# Designing a minibinder against a SpoU-type methyltransferase

The target is a bacterial tRNA/rRNA methyltransferase SpoU type domain-containing protein.

Target sequence: MRGFFAVGIYHPKKEVNIGTLWRSAAILGCSFIFTIGKRYKHQSSDKMKTIRHKPLFHFKDFDDFKIHLPYDCKIVAIEIADEAIDLKNYVHPRSACYLLGAEDYGIPNKILKKCHDVIKLQGQYCFNVSTAGSIVIYHRVALSANTTPRHSR

Starting binder sequence: NEGVPLRELFERLKARMAGPMSLREQWDSLFDLIEVALDRIMESDDEEDKQVFAEMMGALYQVAMAAAEQQ

The two are predicted to dock like this:
Amino acid sequence: MRGFFAVGIYHPKKEVNIGTLWRSAAILGCSFIFTIGKRYKHQSSDKMKTIRHKPLFHFKDFDDFKIHLPYDCKIVAIEIADEAIDLKNYVHPRSACYLLGAEDYGIPNKILKKCHDVIKLQGQYCFNVSTAGSIVIYHRVALSANTTPRHSR
Amino acid sequence: NEGVPLRELFERLKARMAGPMSLREQWDSLFDLIEVALDRIMESDDEEDKQVFAEMMGALYQVAMAAAEQQ
Repeated sequence: MRGFFAVGIYHPKKEVNIGTLWRSAAILGCSFIFTIGKRYKHQSSDKMKTIRHKPLFHFKDFDDFKIHLPYDCKIVAIEIADEAIDLKNYVHPRSACYLLGAEDYGIPNKILKKCHDVIKLQGQYCFNVSTAGSIVIYHRVALSANTTPRHSR
Repeated sequence: NEGVPLRELFERLKARMAGPMSLREQWDSLFDLIEVALDRIMESDDEEDKQVFAEMMGALYQVAMAAAEQQ
């Protein structure tokens, strides 16, 4: 049985691009969307229709975020890092919060170390945060729901 | 493309992708159409459009996986 998932951004700079990510996540069935760090009250200038259907949470910092999670929920960072697991080989947890970094700051290594998993979506194309997040969420929803266990065939 | 159902736009793109489109061209074309889909779904909440969106995401994922295998 599949658990829930959520998607959020670590220290987003501006709200323009995250609206696209949140629309994709909502259409694909996320339970909530979130930000960590600076709060962007002006995301209300975003697509209010999507936000109206999904809760948006603001967490002060990573520790604040982590203490609000169910004990069985995994924090899965999406970042290019040496230790990251390639998305194509990744088996998604039952319940997961997917964490993306801002386009120019990324996710600090100290924060990555506090995440349960780090995954990457390698590409020869310029992925923005919204596209990378949307692909990871699709991979979870479509492949995890209908495929044989990812560790066996 | 205004007034053309999203399903028809995707079928046209799939037909082109069956031909000699590079992975980069496939990616760019799918991404552009996905953005059109998101805009339409936010306005209409149309269930068929949502289904087409999911199928387009699947195609985009397959292109991403094919590109990764070349590395």

All structures and binding effects described here are computed rather than measured.

## Round 1

Problem: What does p.Tyr61Lys, in binder helix 3, do to the starting baseline?

Solution: Predicted affinity falls, and the change is dropped. Tyr61 rests against target Tyr138, His139 and Leu143, whereas the lysine variant cannot be placed reliably. This largely hydrophobic patch probably suits an aromatic ring better than a flexible, charged chain.

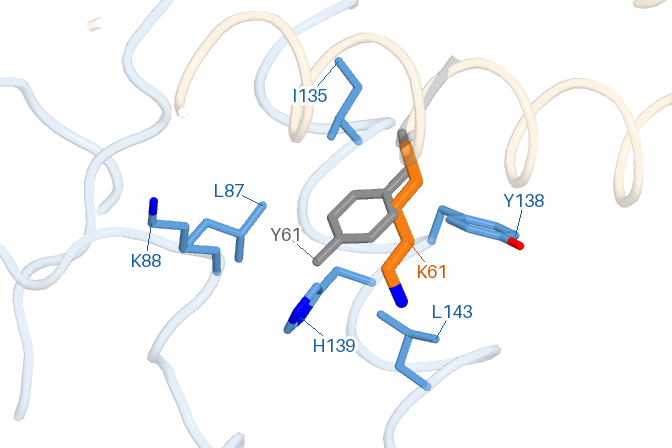
The p.Tyr61Lys variant overlaid on the baseline pose near target Tyr138, His139 and Leu143, with the old side chain gray, the new one orange and target residues blue. Dashes in these pictures mark polar contacts in a single prediction; the discussion ignores those that don't recur across predictions.

## Round 2

Problem: Does reversing a charge in binder helix 1 with p.Arg12Glu matter?

Solution: Predicted binding is about the same, so the baseline stays. Arg12 has no consistent target contact, which may explain the indifference. The variant's pose is uncertain, however, so this reading is tentative.

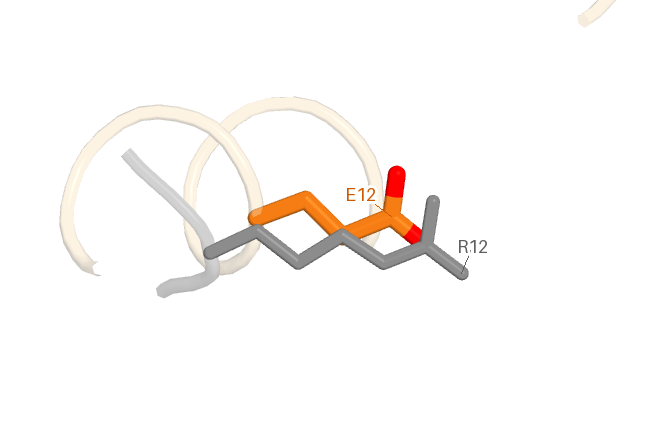
The p.Arg12Glu site, with no target residue near enough to draw.

## Round 3

Problem: How does p.Ala64Met, in binder helix 3, fare?

Solution: It brings a predicted gain and becomes the baseline. Alanine only grazes target Leu121, while methionine reaches target Phe127 and Ile135, plausibly filling hydrophobic space that a methyl group leaves empty. Binder Gln71 also gains contact with target Gln124.

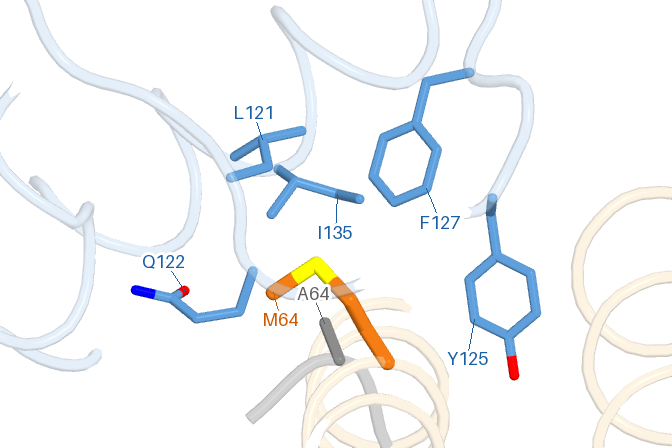
The p.Ala64Met change among target Leu121, Phe127 and Ile135.

## Round 4

Problem: What follows from p.Asp39Phe in binder helix 2?

Solution: Predicted binding is weaker, and Asp39 is retained. The aspartate forms a salt bridge with target Arg23, but phenylalanine finds no lasting partner. The likely cost is a charge pair lost with nothing to replace it.

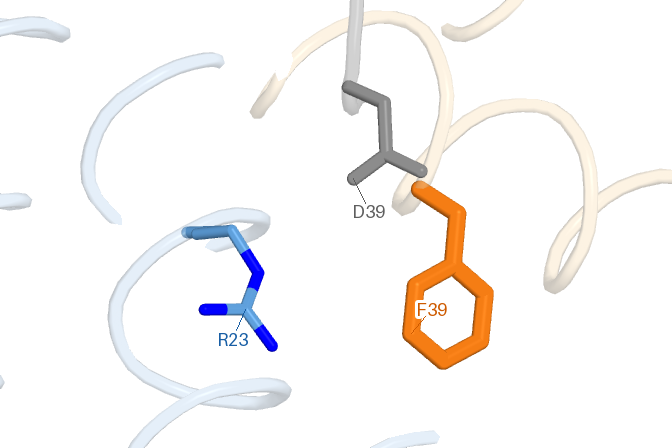
The p.Asp39Phe change beside target Arg23.

## Round 5

Problem: What happens when p.Met42Asp adds an acid to binder helix 2?

Solution: Predicted affinity holds roughly level, and the baseline keeps Met42. Methionine lies against target Arg23, Ile27 and Ile51. Aspartate instead meets target Lys49 and Thr50, hydrogen bonding with the latter. The polar contacts seem to compensate for the lost hydrophobic ones.

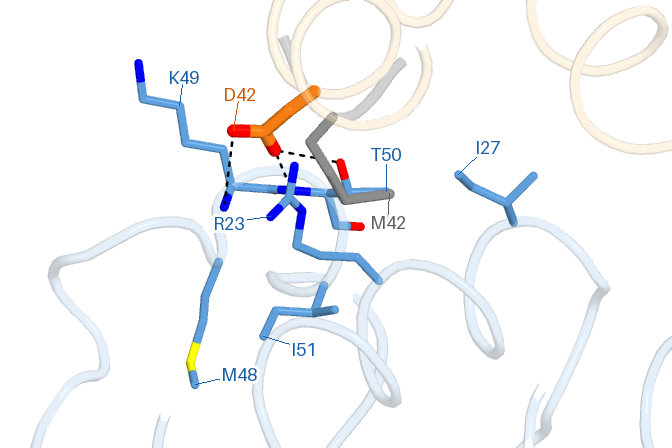
The p.Met42Asp change with target Arg23, Ile27, Lys49, Thr50 and Ile51.

## Round 6

Problem: How does the calculation treat p.Leu23Glu in binder helix 2?

Solution: The change is disfavored by the calculation and set aside. Leucine's light touch on target Tyr125 disappears, as does the contact between binder Gln71 and target Gln124. A carboxylate may be a poorer neighbor for this target loop than a nonpolar group.

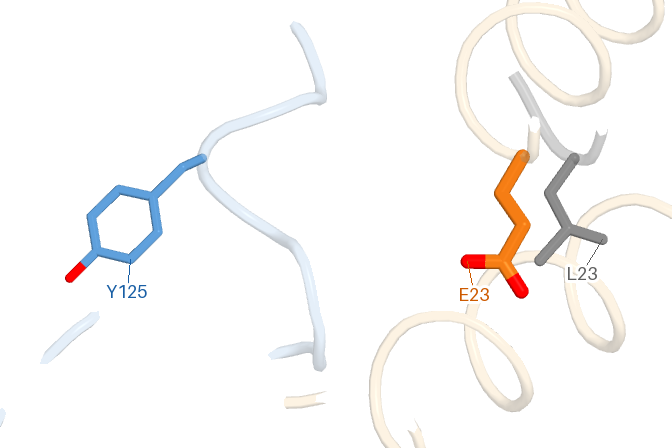
The p.Leu23Glu change near target Tyr125.

## Round 7

Problem: What about a positive charge at the same binder position, p.Leu23Lys?

Solution: This is also a predicted loss, so Leu23 stays. Lysine still brushes target Tyr125, yet binder Gln71 again loses target Gln124. Since both charges trail leucine, the position may prefer nonpolar character, though its faint contact explains little.

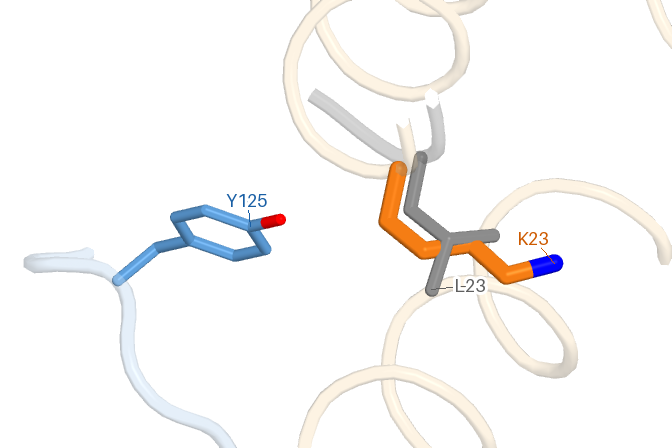
The p.Leu23Lys change near target Tyr125.

## Round 8

Problem: What is the effect of p.Ala68Val in binder helix 3?

Solution: Predicted affinity falls, leaving the baseline as it is. Both residues sit against target Gln122, so the contacts offer no clear explanation. Valine's branched shape may fit less comfortably, and it generally suits helices less well than alanine.

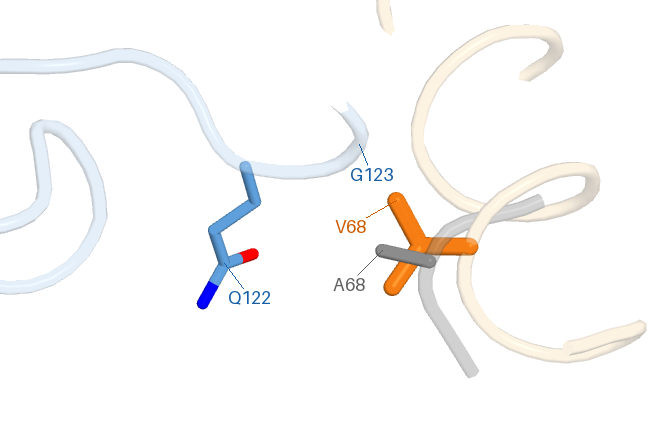
The p.Ala68Val change beside target Gln122 and Gly123.

## Round 9

Problem: How does the same substitution fare earlier in binder helix 3, as p.Ala54Val?

Solution: Predicted binding is stronger, and Val54 joins the baseline. Alanine skims target Tyr138, while valine lightly touches target Leu28 too, perhaps filling a small hydrophobic gap. That explanation is incomplete, because binder Met42 loses target Ile27 and binder Gln71 loses target Gln124. Losing the Gln71 contact therefore need not mean a predicted loss.

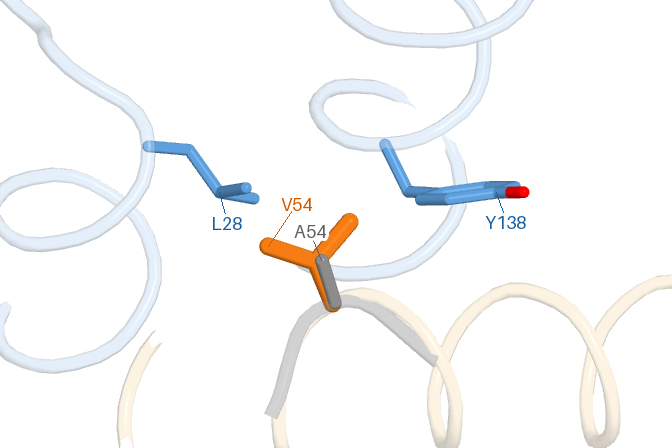
The p.Ala54Val change with target Leu28 and Tyr138.

## Round 10

Problem: What does an aromatic ring do in binder helix 3, with p.Met57Phe?

Solution: The calculation disfavors it, and Met57 remains. Either side chain contacts target Ser134, Ile135 and Tyr138, so the partners alone do not explain the difference. Flexible methionine may follow this surface more closely than a rigid ring can.

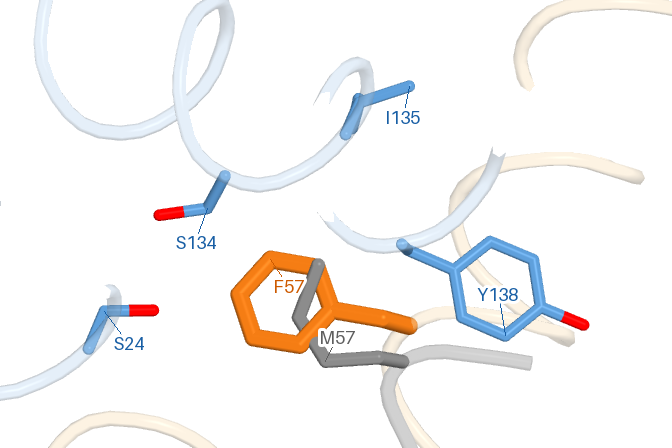
The p.Met57Phe change among target Ser134, Ile135 and Tyr138.

## Round 11

Problem: What comes of removing a methyl group from binder helix 3 with p.Ala67Gly?

Solution: Predicted affinity is essentially unchanged, and the baseline keeps alanine. Contact with target Tyr125 dwindles to a graze, suggesting that this methyl contributes little.

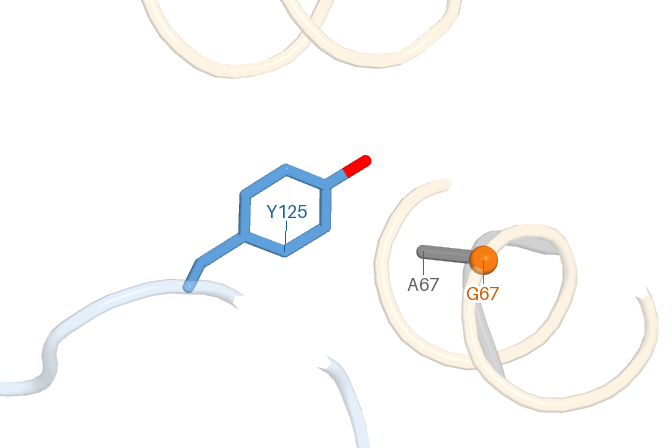
The p.Ala67Gly change beside target Tyr125.

## Round 12

Problem: How does the design respond to p.Met57Asp in binder helix 3?

Solution: The predicted loss is large, and the change is discarded. Methionine nestles against target Ser134, Ile135 and Tyr138, while the aspartate variant has no dependable pose. A short, charged side chain would probably sacrifice packing and be costly to bury here.

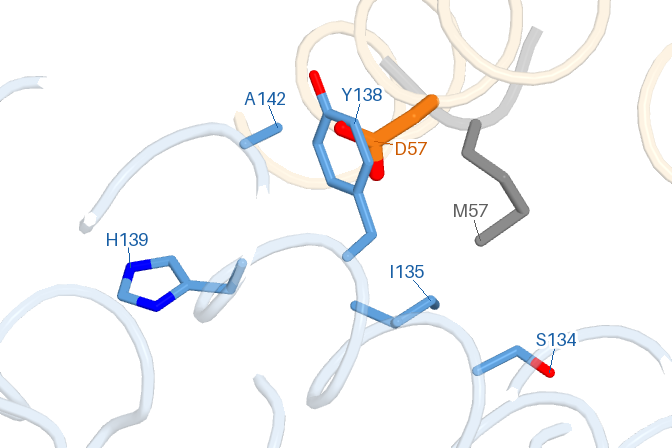
The p.Met57Asp variant overlaid on the baseline pose near target Ser134, Ile135 and Tyr138.

## Round 13

Problem: What results from p.Met64Arg in binder helix 3?

Solution: Predicted affinity falls sharply, so Met64 stays. Arginine hydrogen bonds to the backbone of target Leu121 and Gln122 and lies against target Leu121 and Phe127, but gives up methionine's contact with target Ile135. Binder Lys50 also loses target Ile27. The new bonds apparently cannot repay the cost of placing a charge in hydrophobic surroundings.

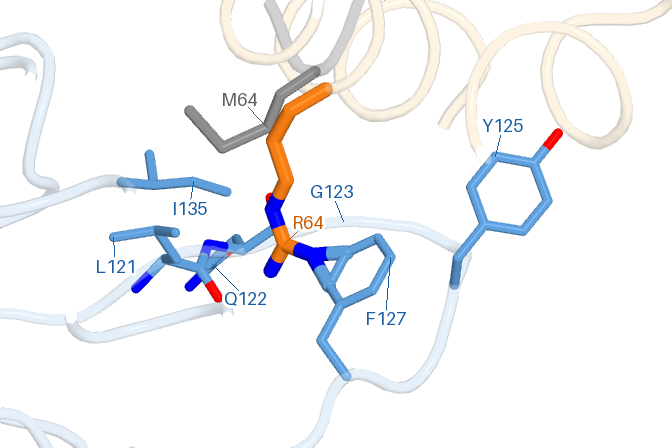
The p.Met64Arg change among target Leu121, Gln122, Phe127 and Ile135.

## Round 14

Problem: What does p.Phe31Leu do in binder helix 2?

Solution: Predicted affinity rises greatly, and this variant becomes the baseline. Leucine touches target Thr131 more lightly than phenylalanine does. Elsewhere, binder Arg24 gains a backbone hydrogen bond to target Tyr125, binder Met42 meets target Ile51, and binder Gln71 hydrogen bonds to target Gln124. The smaller side chain may let the whole binder settle more snugly.

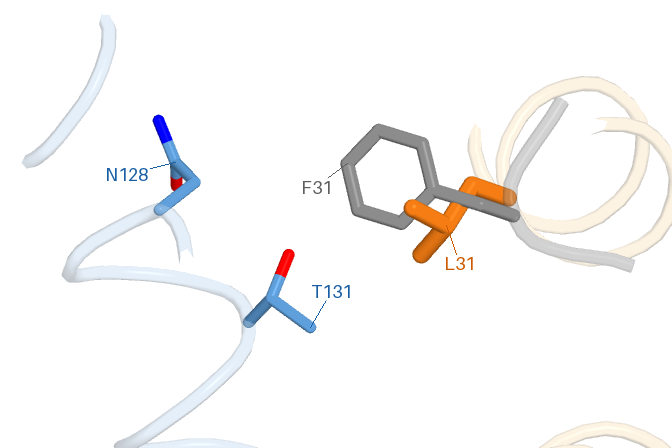
The p.Phe31Leu change near target Asn128 and Thr131.

## Round 15

Problem: What does adding a hydroxyl through p.Phe53Tyr do in binder helix 3?

Solution: The calculation shows no clear preference, so Phe53 remains. Both rings contact target Ser24, Ile27 and Leu28, and tyrosine adds a hydrogen bond to that serine. Meanwhile, binder Glu35 loses its salt bridge with target Arg23. The new bond may merely offset the cost of stripping water from the hydroxyl.

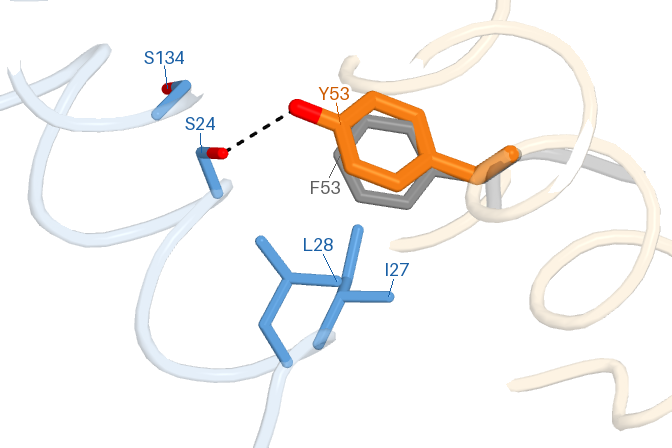
The p.Phe53Tyr change among target Ser24, Ile27 and Leu28.

## Round 16

Problem: How does p.Glu35Val, in binder helix 2, compare with the baseline?

Solution: Predicted binding is much the same, and the change is not carried forward. Glutamate's salt bridge with target Arg23 vanishes and valine makes no stable contact, while binder Asp45 gains contact with target Ile51. Either the bridge contributes little or the new contact compensates.

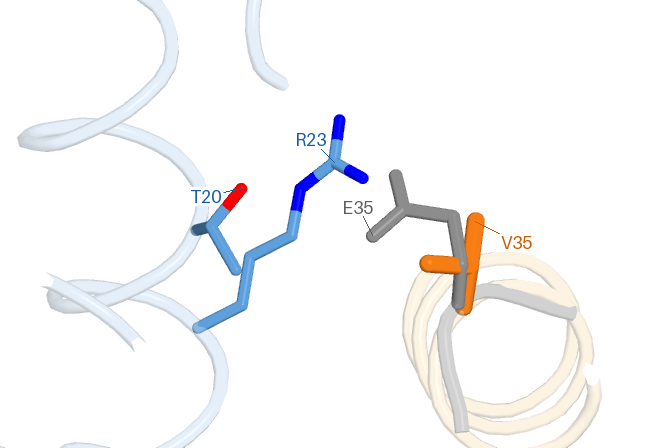
The p.Glu35Val change near target Thr20 and Arg23.

## The final design

The best design overall comes from round 14 and carries p.Phe31Leu, p.Ala54Val and p.Ala64Met. Its predicted binding is far stronger than that of the start, and its interface is modelled with confidence.

Final binder sequence: NEGVPLRELFERLKARMAGPMSLREQWDSLLDLIEVALDRIMESDDEEDKQVFVEMMGALYQVMMAAAEQQ

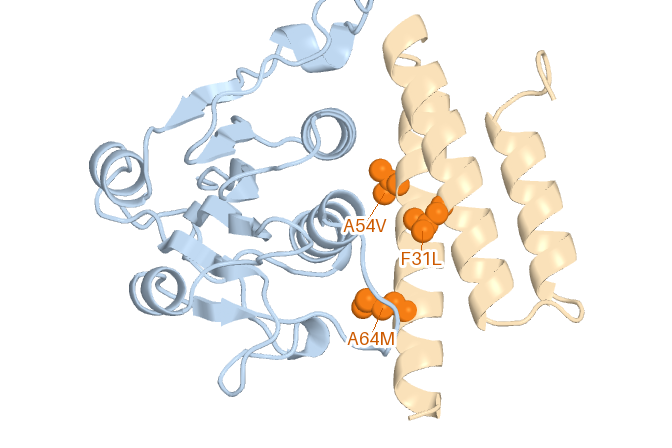
The whole final complex, with the target pale blue, the binder pale orange and side chains that differ from the start as orange spheres.

## What this target wants from a binder

The predictions favor a mostly hydrophobic face on binder helices 2 and 3. Binder Met57, Tyr61 and Met64 cover the target surface around Phe127, Ile135 and Tyr138, with flexible nonpolar chains preferred at 57 and 64 and an aromatic ring at 61. Binder Trp27, Leu38, Ile41 and Leu60 also line the interface, though they go untested.

Size preferences are local. The calculation favors leucine over phenylalanine at binder position 31, valine over alanine at 54, and alanine over valine at 68. It also favors keeping binder Asp39 opposite target Arg23, while tolerating valine at binder position 35, aspartate at 42, tyrosine at 53 and glycine at 67.

The predictions argue most strongly against aspartate at binder position 57 and arginine at 64, even though the latter adds hydrogen bonds. They also disfavor lysine at 61, either charge at 23, and phenylalanine at 39 or 57.